# A minibinder against a gammaproteobacterial phosphohistidine phosphatase

## The starting design

The starting design was an 87-residue minibinder modelled against a phosphohistidine phosphatase from Gammaproteobacteria. Structures and outcomes alike were computed, with binding judged from predicted interfaces and never measured.

Target sequence: MQRLVLFRHGVAQDPDAGVSDVARALTDKGRKKTDKAARGLASMLGSVDVLVSSPLLRALQTTDLLEEQLHAGVRLESDLLEPAGSPEALLEWVAGQDAELLVLVGHEPLLNLVAGLALTGKPCSMLAFKKAGACLLEFPGKAAPGTGLLRWHMTPAQVPRPRSTEAD

Starting binder: MKVTVYMDAPEEYIKFGAGEEGKLVIDPDLRLVVPMEILMAEIIENPDGSKTLRMAVVVEEESAEELAKFLEEKGIPFSVEDADEDQ

Predicted structure:
Amino acid sequence: MQRLVLFRHGVAQDPDAGVSDVARALTDKGRKKTDKAARGLASMLGSVDVLVSSPLLRALQTTDLLEEQLHAGVRLESDLLEPAGSPEALLEWVAGQDAELLVLVGHEPLLNLVAGLALTGKPCSMLAFKKAGACLLEFPGKAAPGTGLLRWHMTPAQVPRPRSTEAD
Amino acid sequence: MKVTVYMDAPEEYIKFGAGEEGKLVIDPDLRLVVPMEILMAEIIENPDGSKTLRMAVVVEEESAEELAKFLEEKGIPFSVEDADEDQ
């Protein structure tokens, strides 16, 4: 059984901010919201085997904040998580890891395409990934197209522990 | 105009369809296919071992009417909120 968290990087500088895309950093507001989301995620997860980031600055900074809250065995960077990455290649790489729980920090449109691939067997977009939002996919064995179960999908404003027990 | 539909459906009633847009496929024999975007989802395991999929989905208003009619006929708990109430 593999579990896969797909986490979208936090709010970053506008593309028009006069910096290259690779160098766009999280805003102060983005850091605060990401930290809140990281705390919520940590309350839902046990030990994380692998924490992987896209090499873009905003993803690295998001991953730094996640690492402060999560107890990850290994932290990695991977070009497979860049915005234009292949959903098939990413899912195949996940399947090859000797890991039960992975947290991947990346970008749209790739994260949606990977989630759709896992759920339906073909890349497609169906999740409203907010920045610093996440979903949990569960596979009965190693990750494979069309075999994923969507355990949850949440925005950064939702903390499932006390709020989920209070909402009917 | 888009609205948000909240529902607690038996997990086996809900399938996800591939395409350019995500699709909620409910009861393939009735061919109710709802283009949608998922805002929130959570699998809840019931005491008897069955599973409920709690969802919030954004759909076009026209699709929401068809979806609501189906959910009502099946006795699936749901509510509908427009965009003004989500702000």

The binder's fifth strand lay along the target, making backbone hydrogen bonds from I38 to target M126 and A128, from A41 to H153, and from I43 to R151. Binder E37 rested on target A128, and M40 on Q158. Beside this strand, binder F16, A18 and G22 met the target loop running from K122 to M126. Each mutant was made from the running best and compared with it.

## The target's M126 loop and adjoining strands

The first mutant, F16H, replaced a phenylalanine in the binder's second strand that packed against target M126. It was a far poorer predicted binder, and no reliable pose emerged. Histidine is smaller and more polar, and probably suited the nonpolar methionine less well.

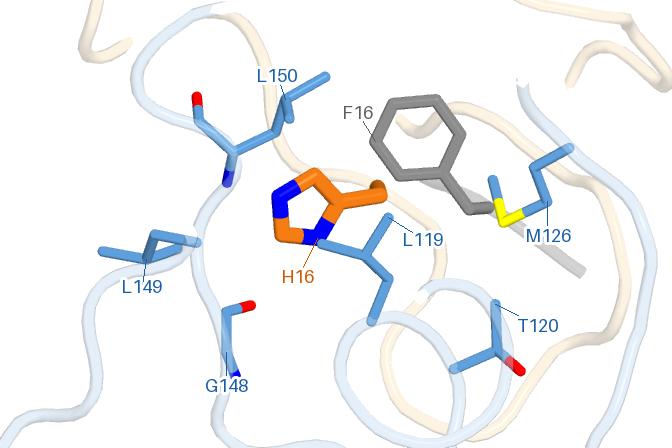
F16H near target L119, M126 and L150, with the old side chain in gray, the new one in orange and target residues in blue. The close-ups each come from a single predicted structure, whose polar contacts are dashed; the text counts only contacts that most of the models share.

G17A added a methyl group to a glycine that grazed target T120, C124 and M126. The swap was expected to help, and it became part of the running best. Alanine still only brushed T120 and M126, so the contacts did not explain the gain. Replacing a flexible glycine may have steadied the strand.

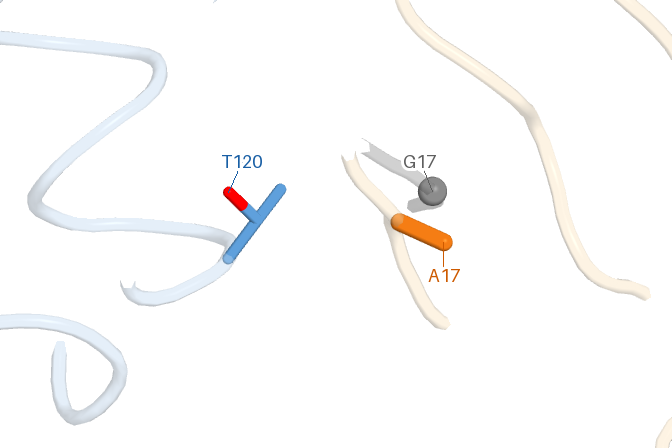
G17A beside target T120.

E42V altered a fifth-strand glutamate in marginal contact with target R151 and W152. It was predicted to be harmless but no improvement, and was not kept. Valine packed against W152, a reasonable nonpolar pairing that apparently added little.

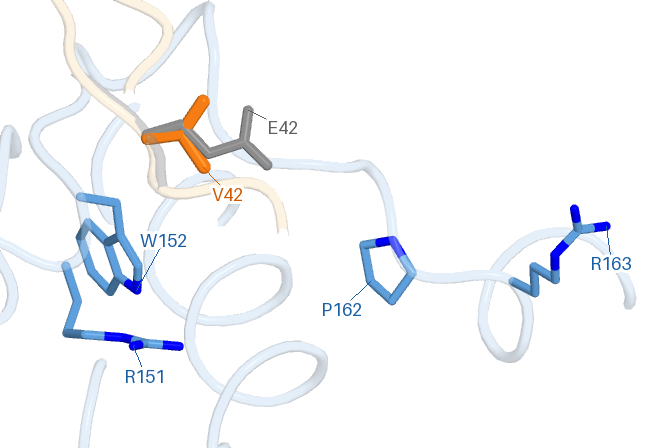
E42V with target R151, W152, P162 and R163.

G22R put arginine in place of a loop glycine whose backbone hydrogen-bonded to that of target S125. This mutant underperformed badly in silico. The arginine lay against M126, but the hydrogen bond was gone, as was the packing of binder A18 on target C124 and of binder M36 on target M126. The close backbone approach probably left no room for a side chain.

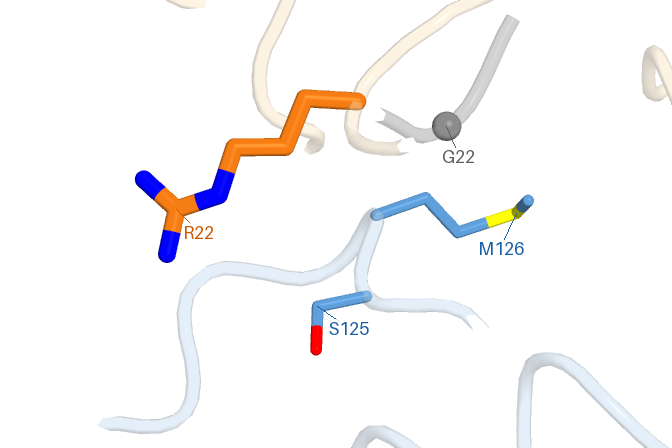
G22R next to target S125 and M126.

L53M changed a sixth-strand leucine that had no consistent contact with the target. The mutant was superior by the score and became the running best, now carrying G17A and L53M. Methionine just reached target L150, and binder E37 gained packing on target L127. The longer, flexible side chain may have let the surfaces settle together.

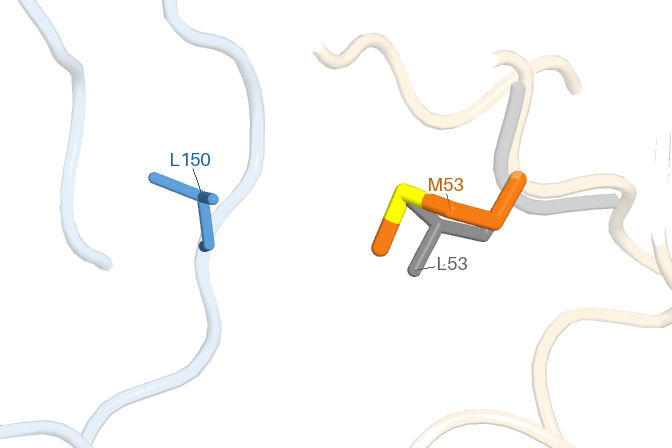
L53M near target L150.

## The binder's fifth strand and neighbouring loops

A18D, I38G and I43V came together. A18 had packed on target K122 and C124, I38 on M126 and L127, and I43 on L149 and R151. The combination was expected to hurt severely and yielded no dependable pose. Both isoleucine swaps removed nonpolar bulk while aspartate added charge, but their effects could not be separated.

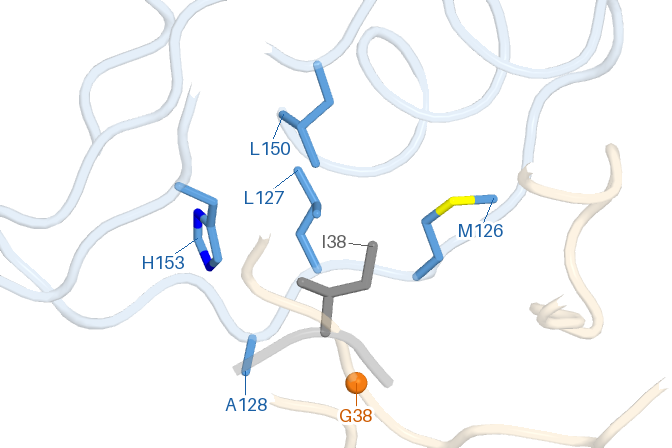
I38G laid onto the earlier design's pose, with target M126, L127, A128, L150 and H153.

E37R reversed the charge of a residue resting on target L127 and A128. The mutant was level with the running best by the score and was set aside. Arginine kept the A128 contact and hydrogen-bonded to the backbone of L127. With uncharged partners, the sign of the charge seemed to matter little.

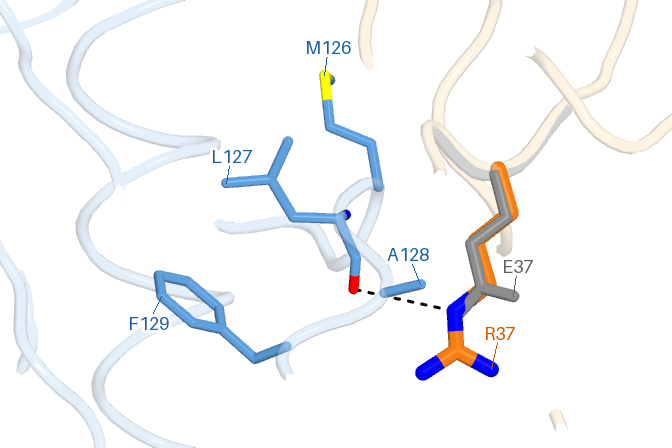
E37R alongside target M126, L127, A128 and F129.

The next mutant combined E11Q, G22K and I38H. E11 had skimmed target L149, G22 had bonded to the S125 backbone, and I38 had sat against M126 and L127. It was far inferior by the score, with no trustworthy pose. Lysine may have crowded the loop as arginine seemed to, and histidine brought polarity to a nonpolar contact, though neither swap was tested alone.

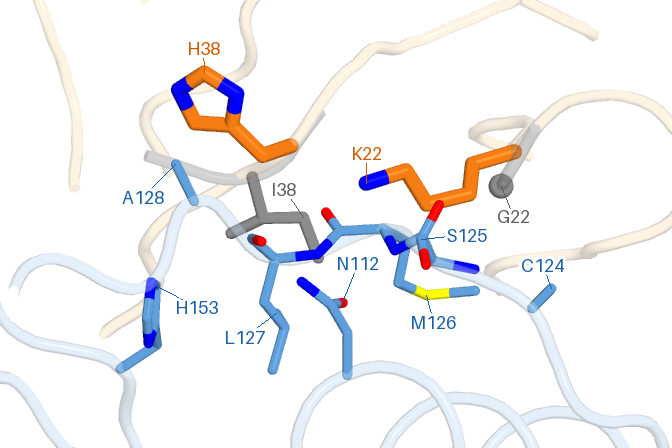
I38H and G22K laid onto the earlier design's pose, with target C124, S125, M126, L127 and H153.

A18N, E21Y and I38L changed the alanine against target K122 and C124, a glutamate grazing S125, and the isoleucine against M126 and L127. Together they were predicted to be very harmful. Asparagine added a T120 contact, and tyrosine still only grazed S125. Leucine kept the backbone bonds but no longer packed on M126. Binder F16 gained target L150, while binder A41 lost it and binder E37 lost L127. Altered shape at 18 or 38 may have disturbed the fit.

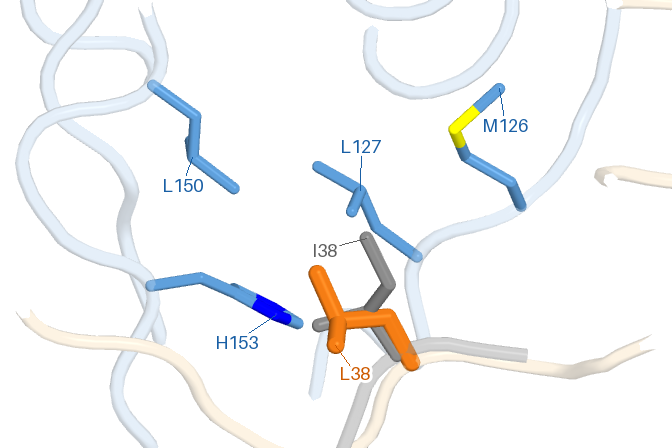
I38L among target M126, L127, L150 and H153.

A18R, I43L and Q87V involved the same alanine, the isoleucine on target L149 and R151, and a terminal glutamine without a regular partner. The result was a much poorer predicted binder. Arginine merely brushed target T120 and G146, leucine held R151 but not L149, and valine grazed K130. Binder E21 gained target C124, but the bond from binder G22 to S125 vanished, along with packing by binder M36 and E37. A bulky cation near target K122 could have displaced the loop, though it was not tested alone.

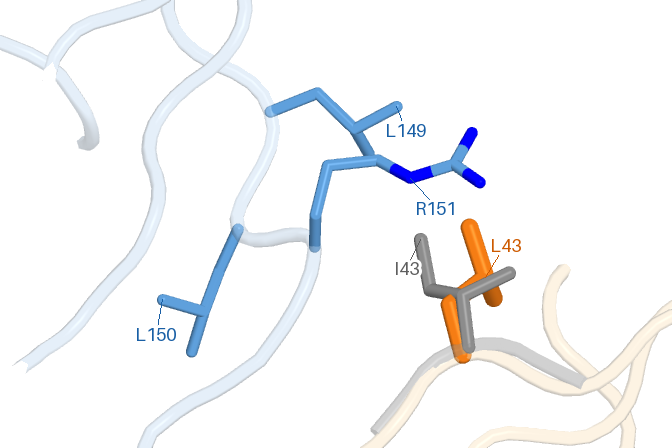
I43L with target L149, L150 and R151.

## Binder positions 16 to 22

F16I exchanged the aromatic ring on target M126 for a branched aliphatic group. It underperformed the running best in silico by a wide margin. Isoleucine still packed on M126, but binder A18, G22 and M36 lost their respective contacts with target K122, S125 and M126. Taken with F16H, this suggested that the site needed phenylalanine's shape as well as its nonpolar character.

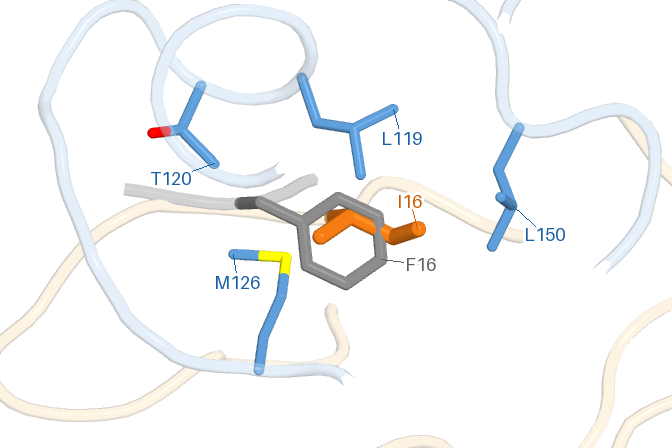
F16I facing target L119, T120, M126 and L150.

F16W, A17S and G22I replaced the ring on target M126, the alanine brushing T120 and M126, and the glycine bonded to S125. The mutant was greatly inferior by the score, and its pose shifted. Tryptophan reached L119, M126 and L150, serine grazed T120, and isoleucine met M126 without the S125 bond. Binder L39 gained a hydrogen bond to target H153, but binder A18, M36 and E37 each lost packing. Added bulk at 16, 22 or both may have forced the shift.

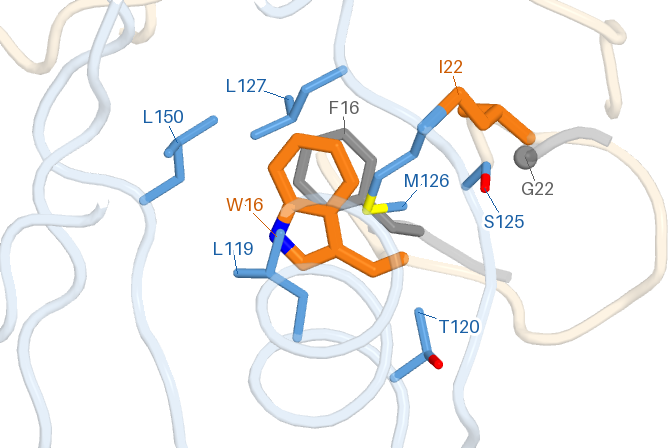
F16W and G22I, with the old binder laid onto the new pose, near target L119, S125, M126 and L150.

A18D was then made alone, at the alanine packed against target K122 and C124. It was expected to hurt substantially. Aspartate barely reached T120 and K122, despite the lysine's opposite charge. Binder F16 gained target L150 and binder E21 gained S125, but binder M36 and I38 came off M126, and A41 off L150. The spot appeared to favor a small, uncharged residue, and this swap could have accounted for the earlier result with I38G and I43V.

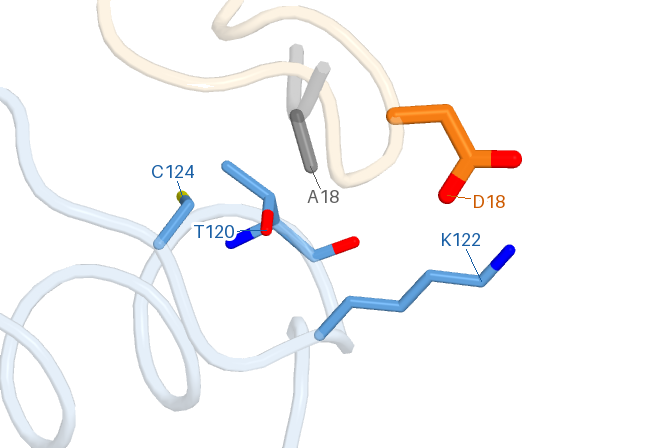
A18D beside target T120, K122 and C124.

F16D, G22M and Q87T altered the phenylalanine on target M126, the glycine at S125 and the binder's free terminal residue. The trio was predicted to be highly harmful, and no pose could be assigned with confidence. A charge against methionine and a side chain at 22 were both plausible causes, in line with the single swaps at those positions.

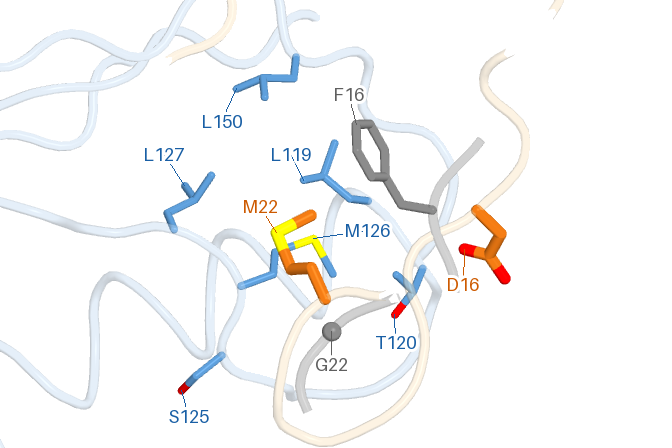
F16D and G22M laid onto the earlier design's pose, with target L119, S125, M126 and L150.

## Along the target's L149–M154 strand

L39M changed a leucine that lightly touched target A128, H153, T155 and Q158. The mutant performed about as well as the running best in silico and was not adopted. Methionine packed on A128, suggesting that this peripheral position accepted either nonpolar residue.

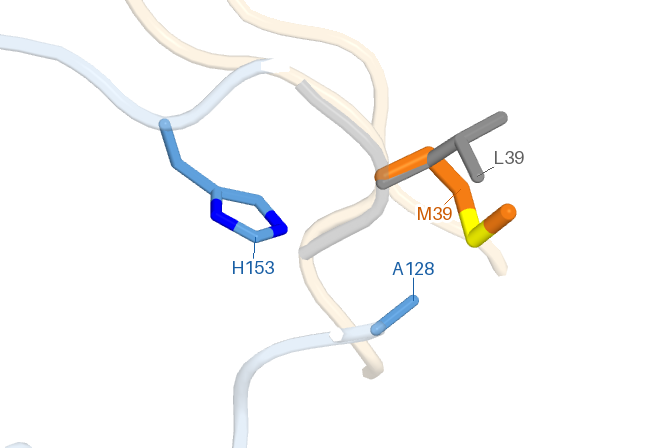
L39M near target A128 and H153.

A18V, L39I and E42D changed the alanine on target K122 and C124, that same leucine, and a glutamate that now packed on W152 and M154. This was a far poorer predicted binder. Valine met T120 and K122 but not C124, isoleucine packed on A128, and aspartate retained only M154. Binder I43 gained a further hydrogen bond to target R151, while binder M36 and I38 lost M126 and E37 lost L127. Since 39 and 42 had tolerated other swaps, bulk at 18 was a likely but unproven cause.

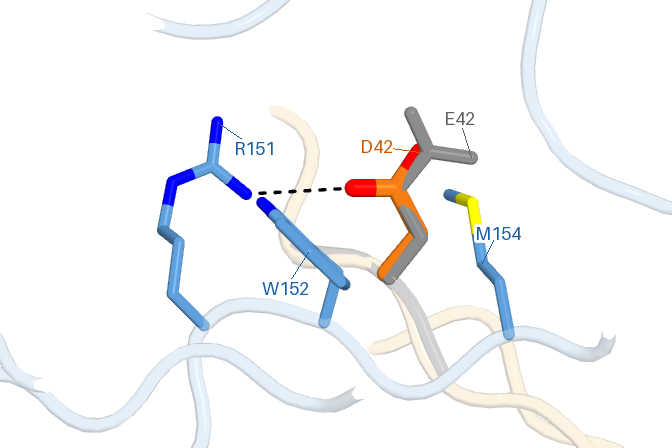
E42D with target R151, W152 and M154.

L30G, E37R and I43L replaced a loop leucine with no lasting target contact, the glutamate on target L127 and A128, and the isoleucine on L149 and R151. The mutant outperformed the running best in silico, and all three swaps were kept. Glycine stayed clear of the target, while arginine and leucine kept their predecessors' contacts, including the backbone bond to R151. The contacts thus left the gain unexplained. E37R alone had been neutral, and neither other swap was isolated.

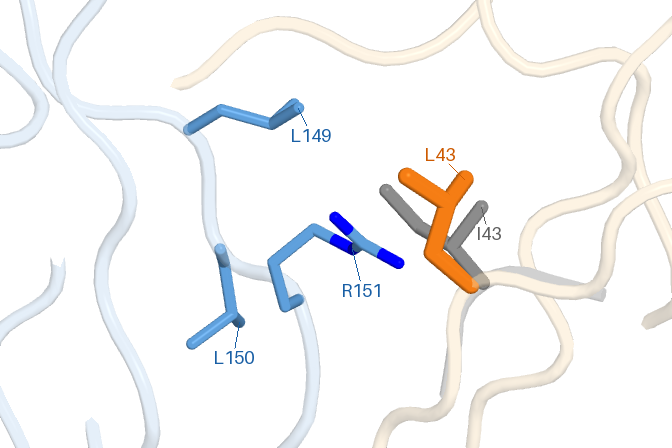
I43L against target L149, L150 and R151.

## What the target wants from a binder

The best design overall carried G17A, L30G, E37R, I43L and L53M. It was a far better predicted binder than the start, with a confidently modelled interface.

Final binder: MKVTVYMDAPEEYIKFAAGEEGKLVIDPDGRLVVPMRILMAELIENPDGSKTMRMAVVVEEESAEELAKFLEEKGIPFSVEDADEDQ

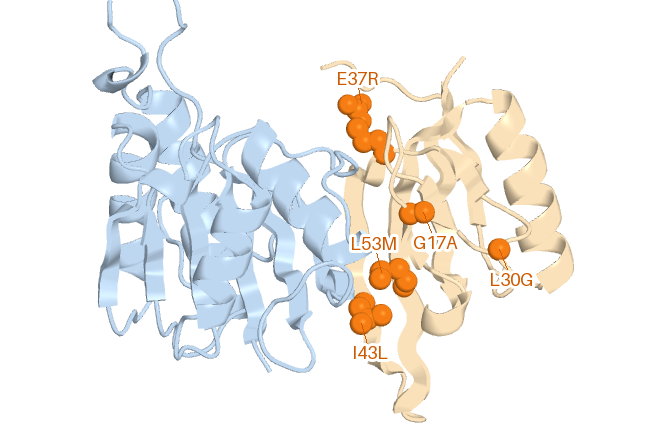
The final complex, with the target in pale blue, the binder in pale orange and side chains that differ from the start as orange spheres.

The predictions favored a binder strand whose backbone paired, through positions 38, 41 and 43, with target M126, A128, H153 and R151. Target M126 formed the centre of a nonpolar cluster with binder F16, M36 and I38, and F16 also reached target L119 and L150 in the final design. Isoleucine was the safest choice at 38, although it was never swapped alone. Either isoleucine or leucine could cover target L149 and R151 from 43. Alanine at 17 and methionine at 53 were each favored despite little direct contact, while 37, 39 and 42 tolerated some variation.

Above all, the predictions favored phenylalanine at 16, a small alanine at 18 against target K122 and C124, and glycine at 22 for the backbone bond to S125. They argued against polar or differently shaped residues at 16, larger or charged ones at 18, and adding a side chain at 22.